# A minibinder on the N-terminal surface of archaeal NusA

The surface covered by this binder lay near the N-terminus of the probable transcription termination protein NusA from Archaea. It comprised a short strand and an adjoining helix, with nonpolar side chains at the centre and charged ones around the rim. All structures and binding effects described here were computed, and experiments would be needed to confirm them.

Target sequence: MAVKLETEQIRMIALFESLTGAHVLDCVIDDEHNRAIFVVKEGQIGLAIGKKGQNVRRVQEQLGMDVEVVEHSEDPEKFIRNALFPARVKSVRVTERGNKKVAIVDVPESERGRVIGKGGRNIKKARILARRHHGIDDIIVT

Starting binder, 66 residues: MEVELDEEEARILVSMFKLQRPPDYRRRNAPLDDLLAAFEERFPDTSRATVRRAARLFRRMVAEQQ

In silico complex, binder last:
Amino acid sequence: MAVKLETEQIRMIALFESLTGAHVLDCVIDDEHNRAIFVVKEGQIGLAIGKKGQNVRRVQEQLGMDVEVVEHSEDPEKFIRNALFPARVKSVRVTERGNKKVAIVDVPESERGRVIGKGGRNIKKARILARRHHGIDDIIVT
Amino acid sequence: MEVELDEEEARILVSMFKLQRPPDYRRRNAPLDDLLAAFEERFPDTSRATVRRAARLFRRMVAEQQ
Repeated sequence: MAVKLETEQIRMIALFESLTGAHVLDCVIDDEHNRAIFVVKEGQIGLAIGKKGQNVRRVQEQLGMDVEVVEHSEDPEKFIRNALFPARVKSVRVTERGNKKVAIVDVPESERGRVIGKGGRNIKKARILARRHHGIDDIIVT
Repeated sequence: MEVELDEEEARILVSMFKLQRPPDYRRRNAPLDDLLAAFEERFPDTSRATVRRAARLFRRMVAEQQ
């Protein structure tokens, strides 16, 4: 599993792990939405967030930016569900269309706003992470 | 600088950045051989090639910080 990281991202990962004890697999800096997105080892989301969110808040204070945490999964469908959490989706399936891998996410009408997020921030997060971790070229919300 | 890292290399780099006191031999002009030896000693279960690449990257990343 290979990712492209800058020195800054590696330092941010080290900080996150020092403050939370969780094992971090990736860090994405999203300047558009002023946030850092951390992908943590499967099973460690609770440790990353901490009791009543205390760990995530500590990281936010140290970084001076919003922090979001996504639990990793080797299953691309589960990973996309994790990236879209807390939005609920009916199904996720990965398919090939030509030379591209595409995830089709079936969403109840009541959840579409959450899946997209304000200014598209939630679907952008899912698309970035799905490409980086599972080679998925696009996510289509139906 | 941006680098592509496999899981073991990323683990090594993250582990070294978590240390609160960098070893003196790694600041600025520390001899490369001493750095490589220290990394190999700290990560004995990881392949030599992986450890040595991580050590060279760590040295460069620390230099950027200064």

The binder's first strand paired with the target strand through backbone hydrogen bonds. Its first helix lay across target I10, I13 and A14, and the end of its third helix reached target T7 and R11. Each candidate was made from, and compared with, the best design so far, called the working design.

## 1. L5F and R11P

Binder L5 paired its backbone with target V3 and rested against target L5 and I10. Binder R11 formed a salt bridge with target E17 and hydrogen bonds to target H23 and the V24 backbone. The predicted verdict on L5F with R11P was strongly destabilizing for binding.

The candidate could not be placed reliably on the target. Proline may have disturbed the helix while removing arginine's polar bonds, and phenylalanine may have crowded the strand, but the effects could not be separated.

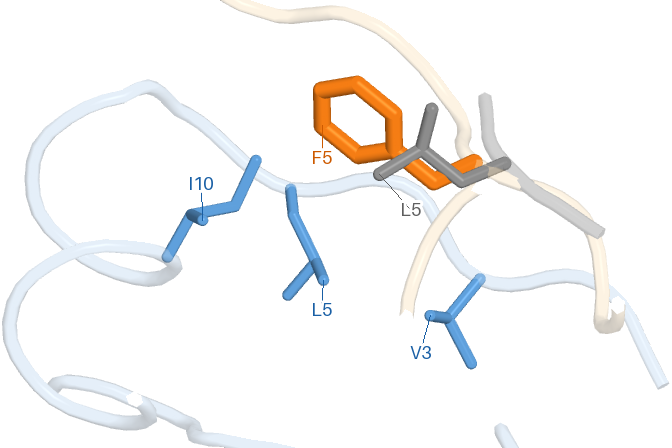
L5F near target V3, L5 and I10, with the candidate laid onto the earlier pose (old side chain gray, new one orange, target residues blue). Here and below, any dashes link polar atoms that lie close in one sampled model; the discussion ignores those that don't recur across predictions.

## 2. R52E and A55V

R52 and A55, in the binder's third helix, had no lasting contact with the target. Taken together, R52E and A55V appeared to disfavor binding in the prediction.

The new residues also stayed off the target, but binder L5 lost contact with target L5, and binder Q65 with target R11. Any cause was probably indirect, perhaps a shift among the binder's helices.

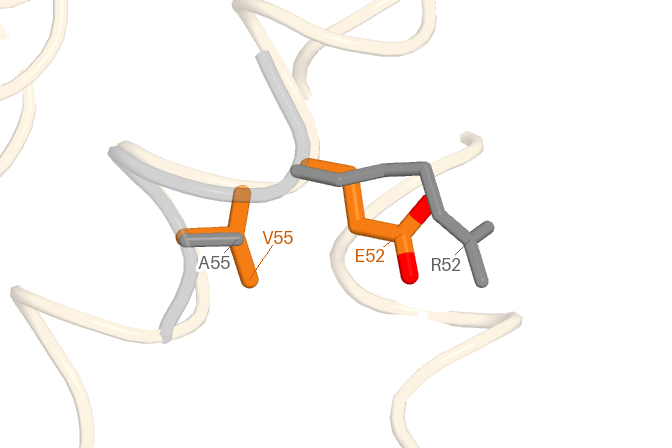
R52E and A55V, with no target residue near enough to draw.

## 3. E4Y

E4, in the binder strand, lay against target A2 and K4. With E4Y, the modelled interface was likely worse than that of the working design.

Tyrosine kept only the K4 contact. Binder M1 gained a backbone hydrogen bond to target T7, but binder E2 and L5 lost some packing, and binder R11 lost its hydrogen bond to target H23. The bulky ring may have unsettled the strand.

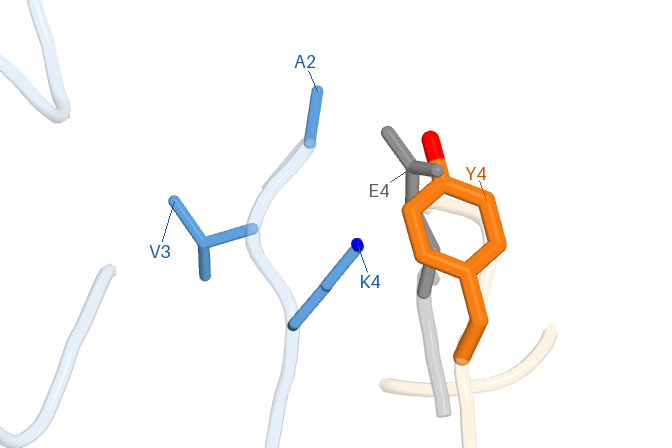
E4Y beside target A2, V3 and K4.

## 4. E7R

E7, at the start of the binder's first helix, shared a backbone hydrogen bond with target M1. With E7R, the binder was predicted to grip the target about as well as before.

Arginine only grazed M1 and apparently found no partner for its charge. The mutation was not kept.

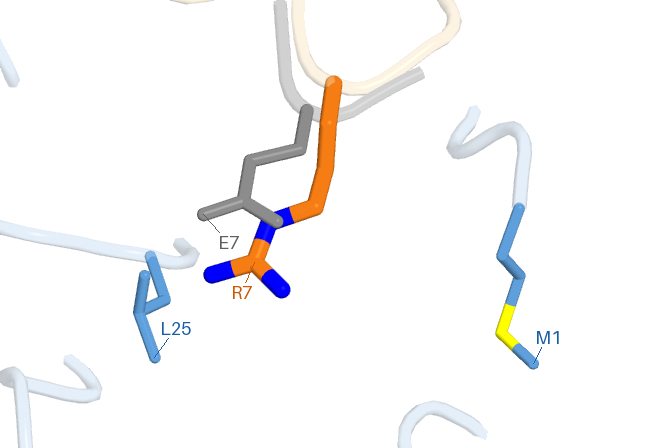
E7R near target M1 and L25.

## 5. Q65L

Q65, at the end of the binder's third helix, leaned on target R11. Following Q65L, the target was expected to be bound about as well as by the working design.

Leucine touched target T7 as well as R11, but this peripheral contact seemed to add little. The starting binder remained the working design.

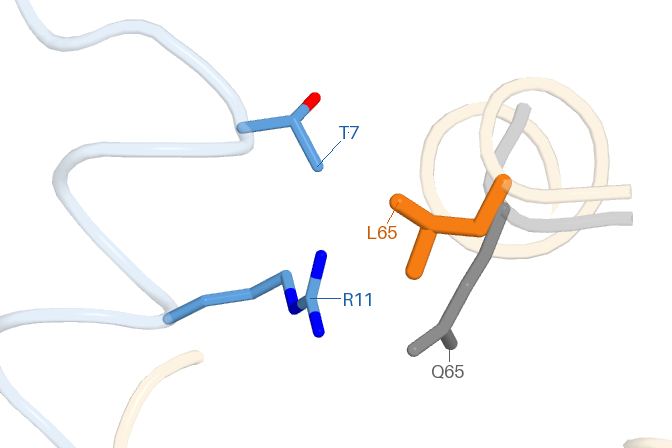
Q65L beside target T7 and R11.

## 6. A10L

A10, in the binder's first helix, made no persistent contact with the target. The computed verdict on A10L was strongly stabilizing for binding, and this candidate became the working design.

Leucine reached target L5 and L25, probably filling a nonpolar space that alanine was too short to occupy. Burying that surface apparently outweighed the loss of the backbone hydrogen bond between binder M1 and target T7.

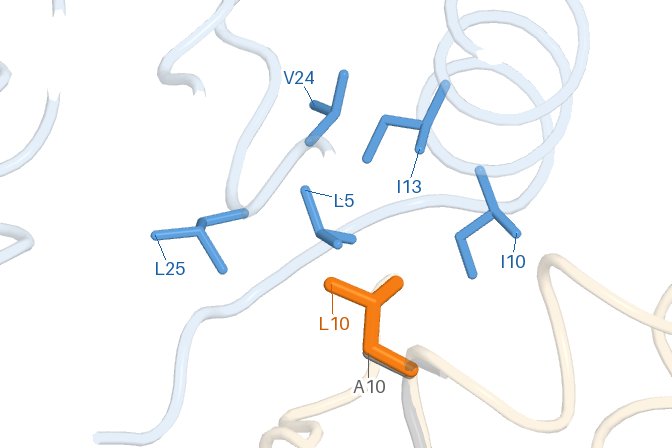
A10L among target L5, I10, I13, V24 and L25.

## 7. R11N and F17R

In the first helix, binder R11 engaged target E17, H23 and V24, while binder F17 covered target I10 and R11. As a pair, R11N and F17R were predicted to disfavor binding strongly.

Asparagine merely brushed target H23. The new arginine touched target R11 and A14 but left I10, bringing two positive charges together. A lost salt bridge, reduced nonpolar packing and repulsion could each have contributed.

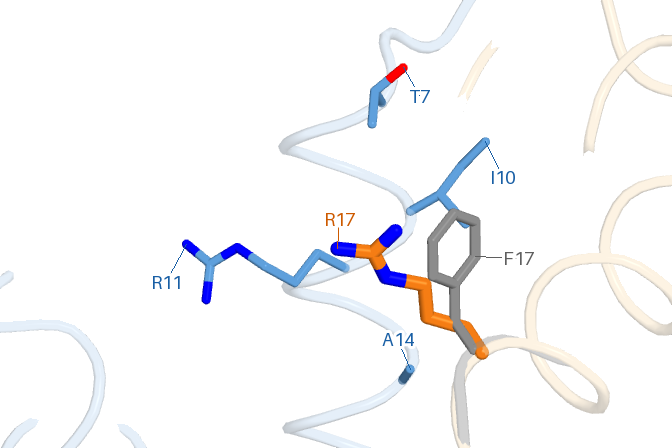
F17R near target T7, I10, R11 and A14.

## 8. V14N and E64A

V14, in the binder's first helix, sat against target I13 and A14, and E64, in its third, was hydrogen-bonded to target T7. With V14N and E64A, the computed interface was likely far worse than the working design's.

No dependable binding arrangement emerged. Burying a polar amide against nonpolar residues is usually costly, although the missing hydrogen bond may also have mattered.

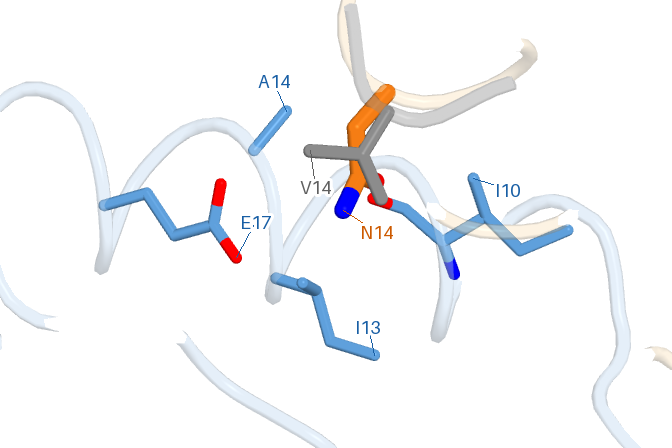
V14N near target I10, I13, A14 and E17.

## 9. D6V

D6, in the loop after the binder strand, made only glancing contact with target M1 and A2. With D6V, the binder's predicted grip was about the same.

Valine skimmed the same residues, and binder E7 gained contact with target L25. Position 6 seemed too peripheral to benefit from a nonpolar side chain, and aspartate stayed.

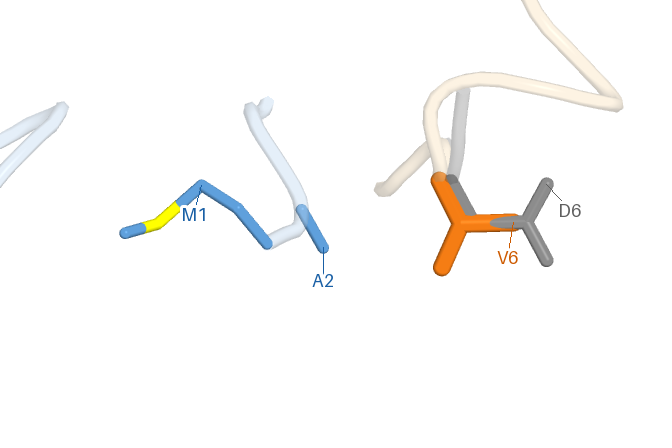
D6V beside target M1 and A2.

## 10. R59Y

R59, in the binder's third helix, had no regular partner on the target. Following R59Y, the target was expected to be held about as well as before.

Tyrosine found no partner either, which probably explained the neutral result, although binder E7 again met target L25. The working design was unchanged.

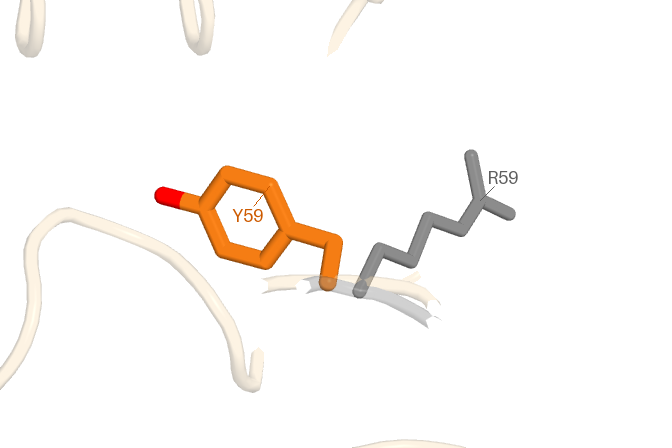
R59Y, with no target residue close enough to show.

## 11. E7R and Q65L

In the working design, binder E7 lightly touched target M1, H23 and L25, and binder Q65 rested on target R11. The predicted verdict on E7R with Q65L was stabilizing for binding, and both joined A10L in the working design.

Arginine now formed a hydrogen bond to target H72 and a salt bridge with target E74, while leucine contacted target T7 and R11. Each mutation had appeared neutral alone in the starting binder. A10L may have repositioned the arginine, or small gains may have added up; neither mutation was tested alone alongside A10L.

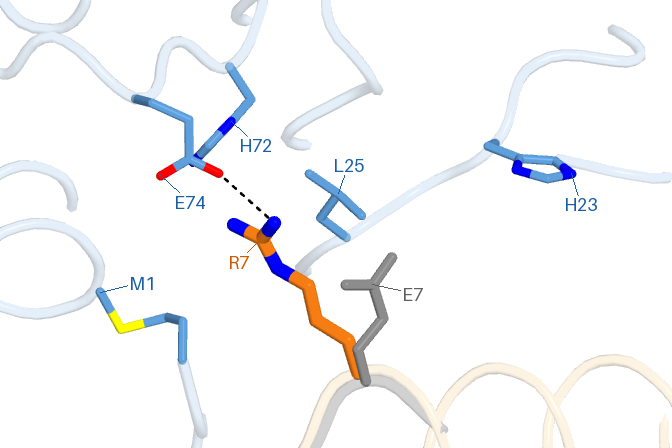
E7R with target M1, H23, L25, H72 and E74.

## 12. R28E and T46S

R28 and T46 lay in binder loops without sustained target contact. Taken together, R28E and T46S appeared neutral for predicted binding and were not carried forward.

Neither new residue engaged the target. Added contacts from binder E2 to target L5 and from binder L10 to target I13 brought no evident benefit.

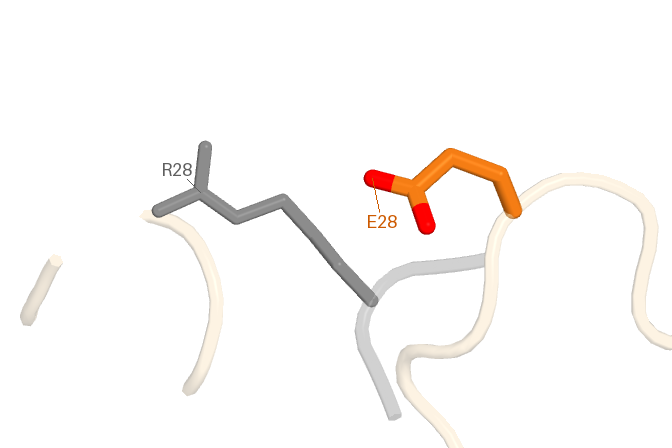
R28E, with the old binder laid onto the new pose and no target residue near enough to draw.

## 13. E2L and L13R

E2, in the binder strand, lay against target K4 and the similarly charged E6. L13, in the binder's first helix, touched target I10. The predicted interface for E2L with L13R was likely far worse than the working design's.

The candidate's position on the target was too uncertain to assign contacts. Any relief of repulsion at position 2 may have been overwhelmed by placing a charge against target I10, though neither mutation was isolated.

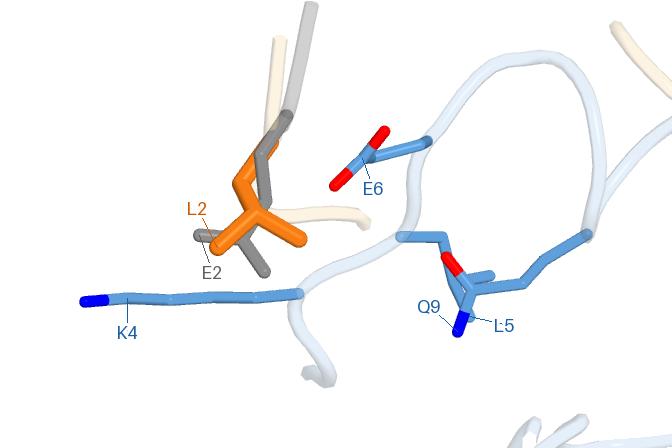
E2L near target K4, L5, E6 and Q9.

## 14. E4D and V14M

Binder E4 contacted A2 and K4 on the target strand, and binder V14 met I13 and A14 on the target helix. With E4D and V14M, the binder was predicted to grip far less well.

Aspartate formed a salt bridge with target K4, and methionine added target I10 to valine's contacts. However, binder L10 lost target L5, binder L13 lost target I10, and binder F17 lost target R11. The longer methionine may have pushed its neighbours away, although a contribution from E4D could not be excluded.

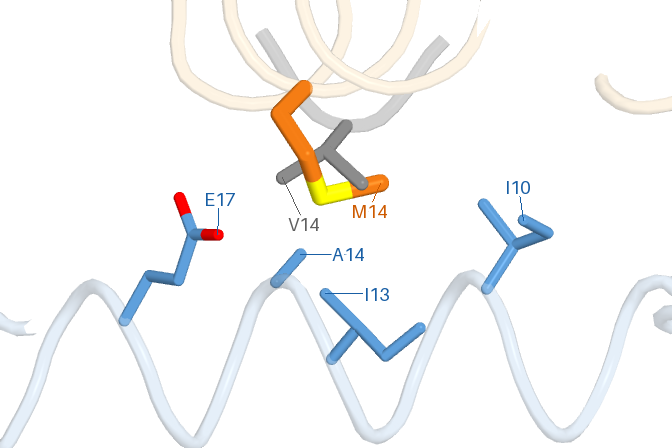
V14M among target I10, I13, A14 and E17.

## 15. L13A

Binder L13 extended from the first helix to target I10. Following L13A, the target was expected to be bound far more weakly than by the working design.

Alanine scarcely reached I10, and binder L5 lost contact with target L5. This single mutation suggested that leucine's bulk was needed to complete the nonpolar centre of the interface.

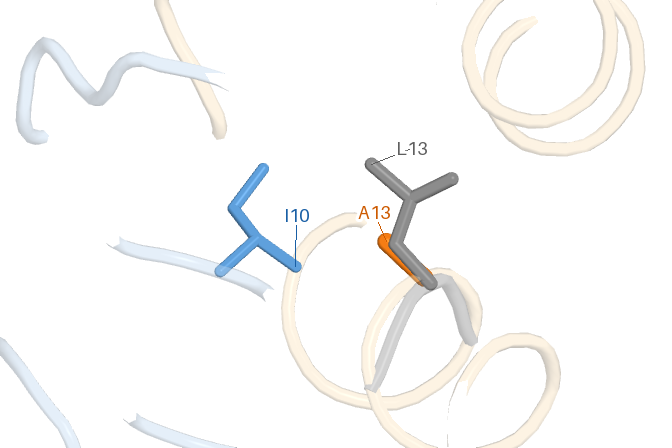
L13A beside target I10.

## 16. F17Y and M61S

Binder F17 lay over target I10 and R11, while M61, in the binder's third helix, touched target T7 and I10. The computed verdict on F17Y with M61S was strongly destabilizing for binding.

Tyrosine kept phenylalanine's contacts, but serine reached only target T7, and binder L65 lost contact with that residue. Uncovering target I10 was a plausible cause, though tyrosine's hydroxyl could also have been costly to bury.

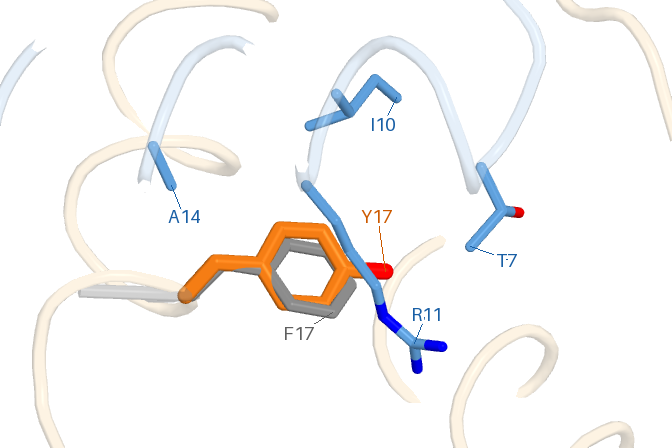
F17Y near target T7, I10, R11 and A14.

## 17. P31I

P31 occupied a binder loop and had no stable contact with the target. Taken on its own, P31I appeared to disfavor binding in the model.

Isoleucine also stayed clear of the target, while binder L5 lost contact with target L5. Direct contacts did not explain the result; proline's rigidity may have helped maintain the binder's shape.

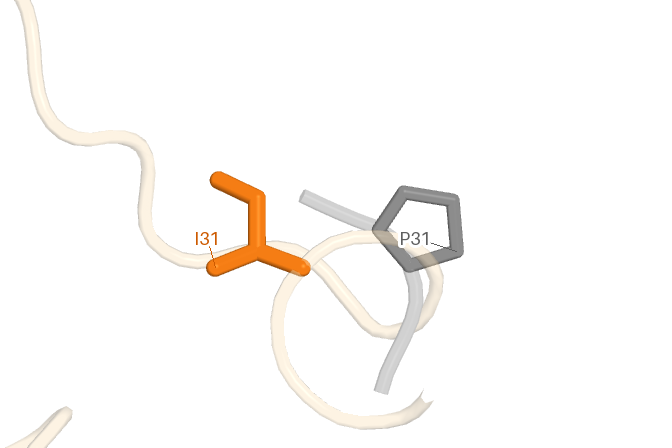
P31I, with the old binder laid onto the new pose and no target residue close enough to show.

## The final design and what the target favored

The best design was candidate 11, carrying E7R, A10L and Q65L. It was predicted to bind far better than the starting binder, and its interface was modelled with confidence.

Final sequence: MEVELDREELRILVSMFKLQRPPDYRRRNAPLDDLLAAFEERFPDTSRATVRRAARLFRRMVAELQ

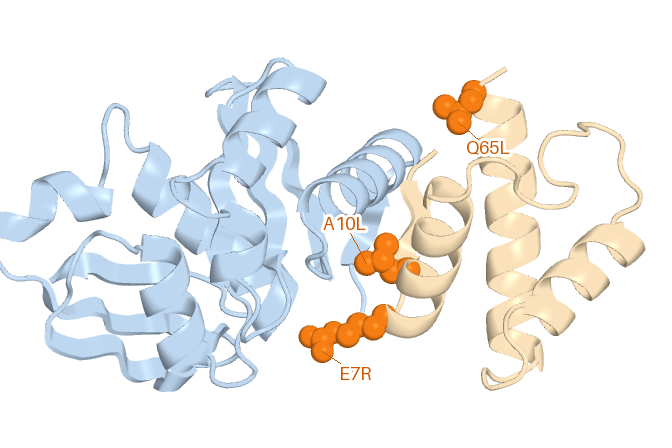
The final complex, with the target pale blue, the binder pale orange, and the side chains from E7R, A10L and Q65L as orange spheres.

The predictions favored a paired strand beside a closely fitted nonpolar centre. Binder V3 and L5 supplied the backbone pairing. Leucine at binder position 10, reaching target L5 and L25, gave the clearest gain, and leucine at position 13 was much preferred to alanine. Binder L5, L13, F17 and M61 surrounded target I10, while the compact binder V14 fitted against target I13 and A14.

At the rim, the favored design offered positive side chains to target acids: binder R11 and K18 to E17, and binder R7 to E74. Binder E64 and L65 met target T7. The benefit of binder R7 and L65 appeared only when they were combined in a design carrying A10L.

The predictions argued against candidates that put polar, charged, smaller or bulkier residues in place of the established nonpolar ones, or that removed binder R11, although most of that evidence came from paired mutations. They also disfavored tyrosine at binder position 4, and mutations away from the interface were neutral at best.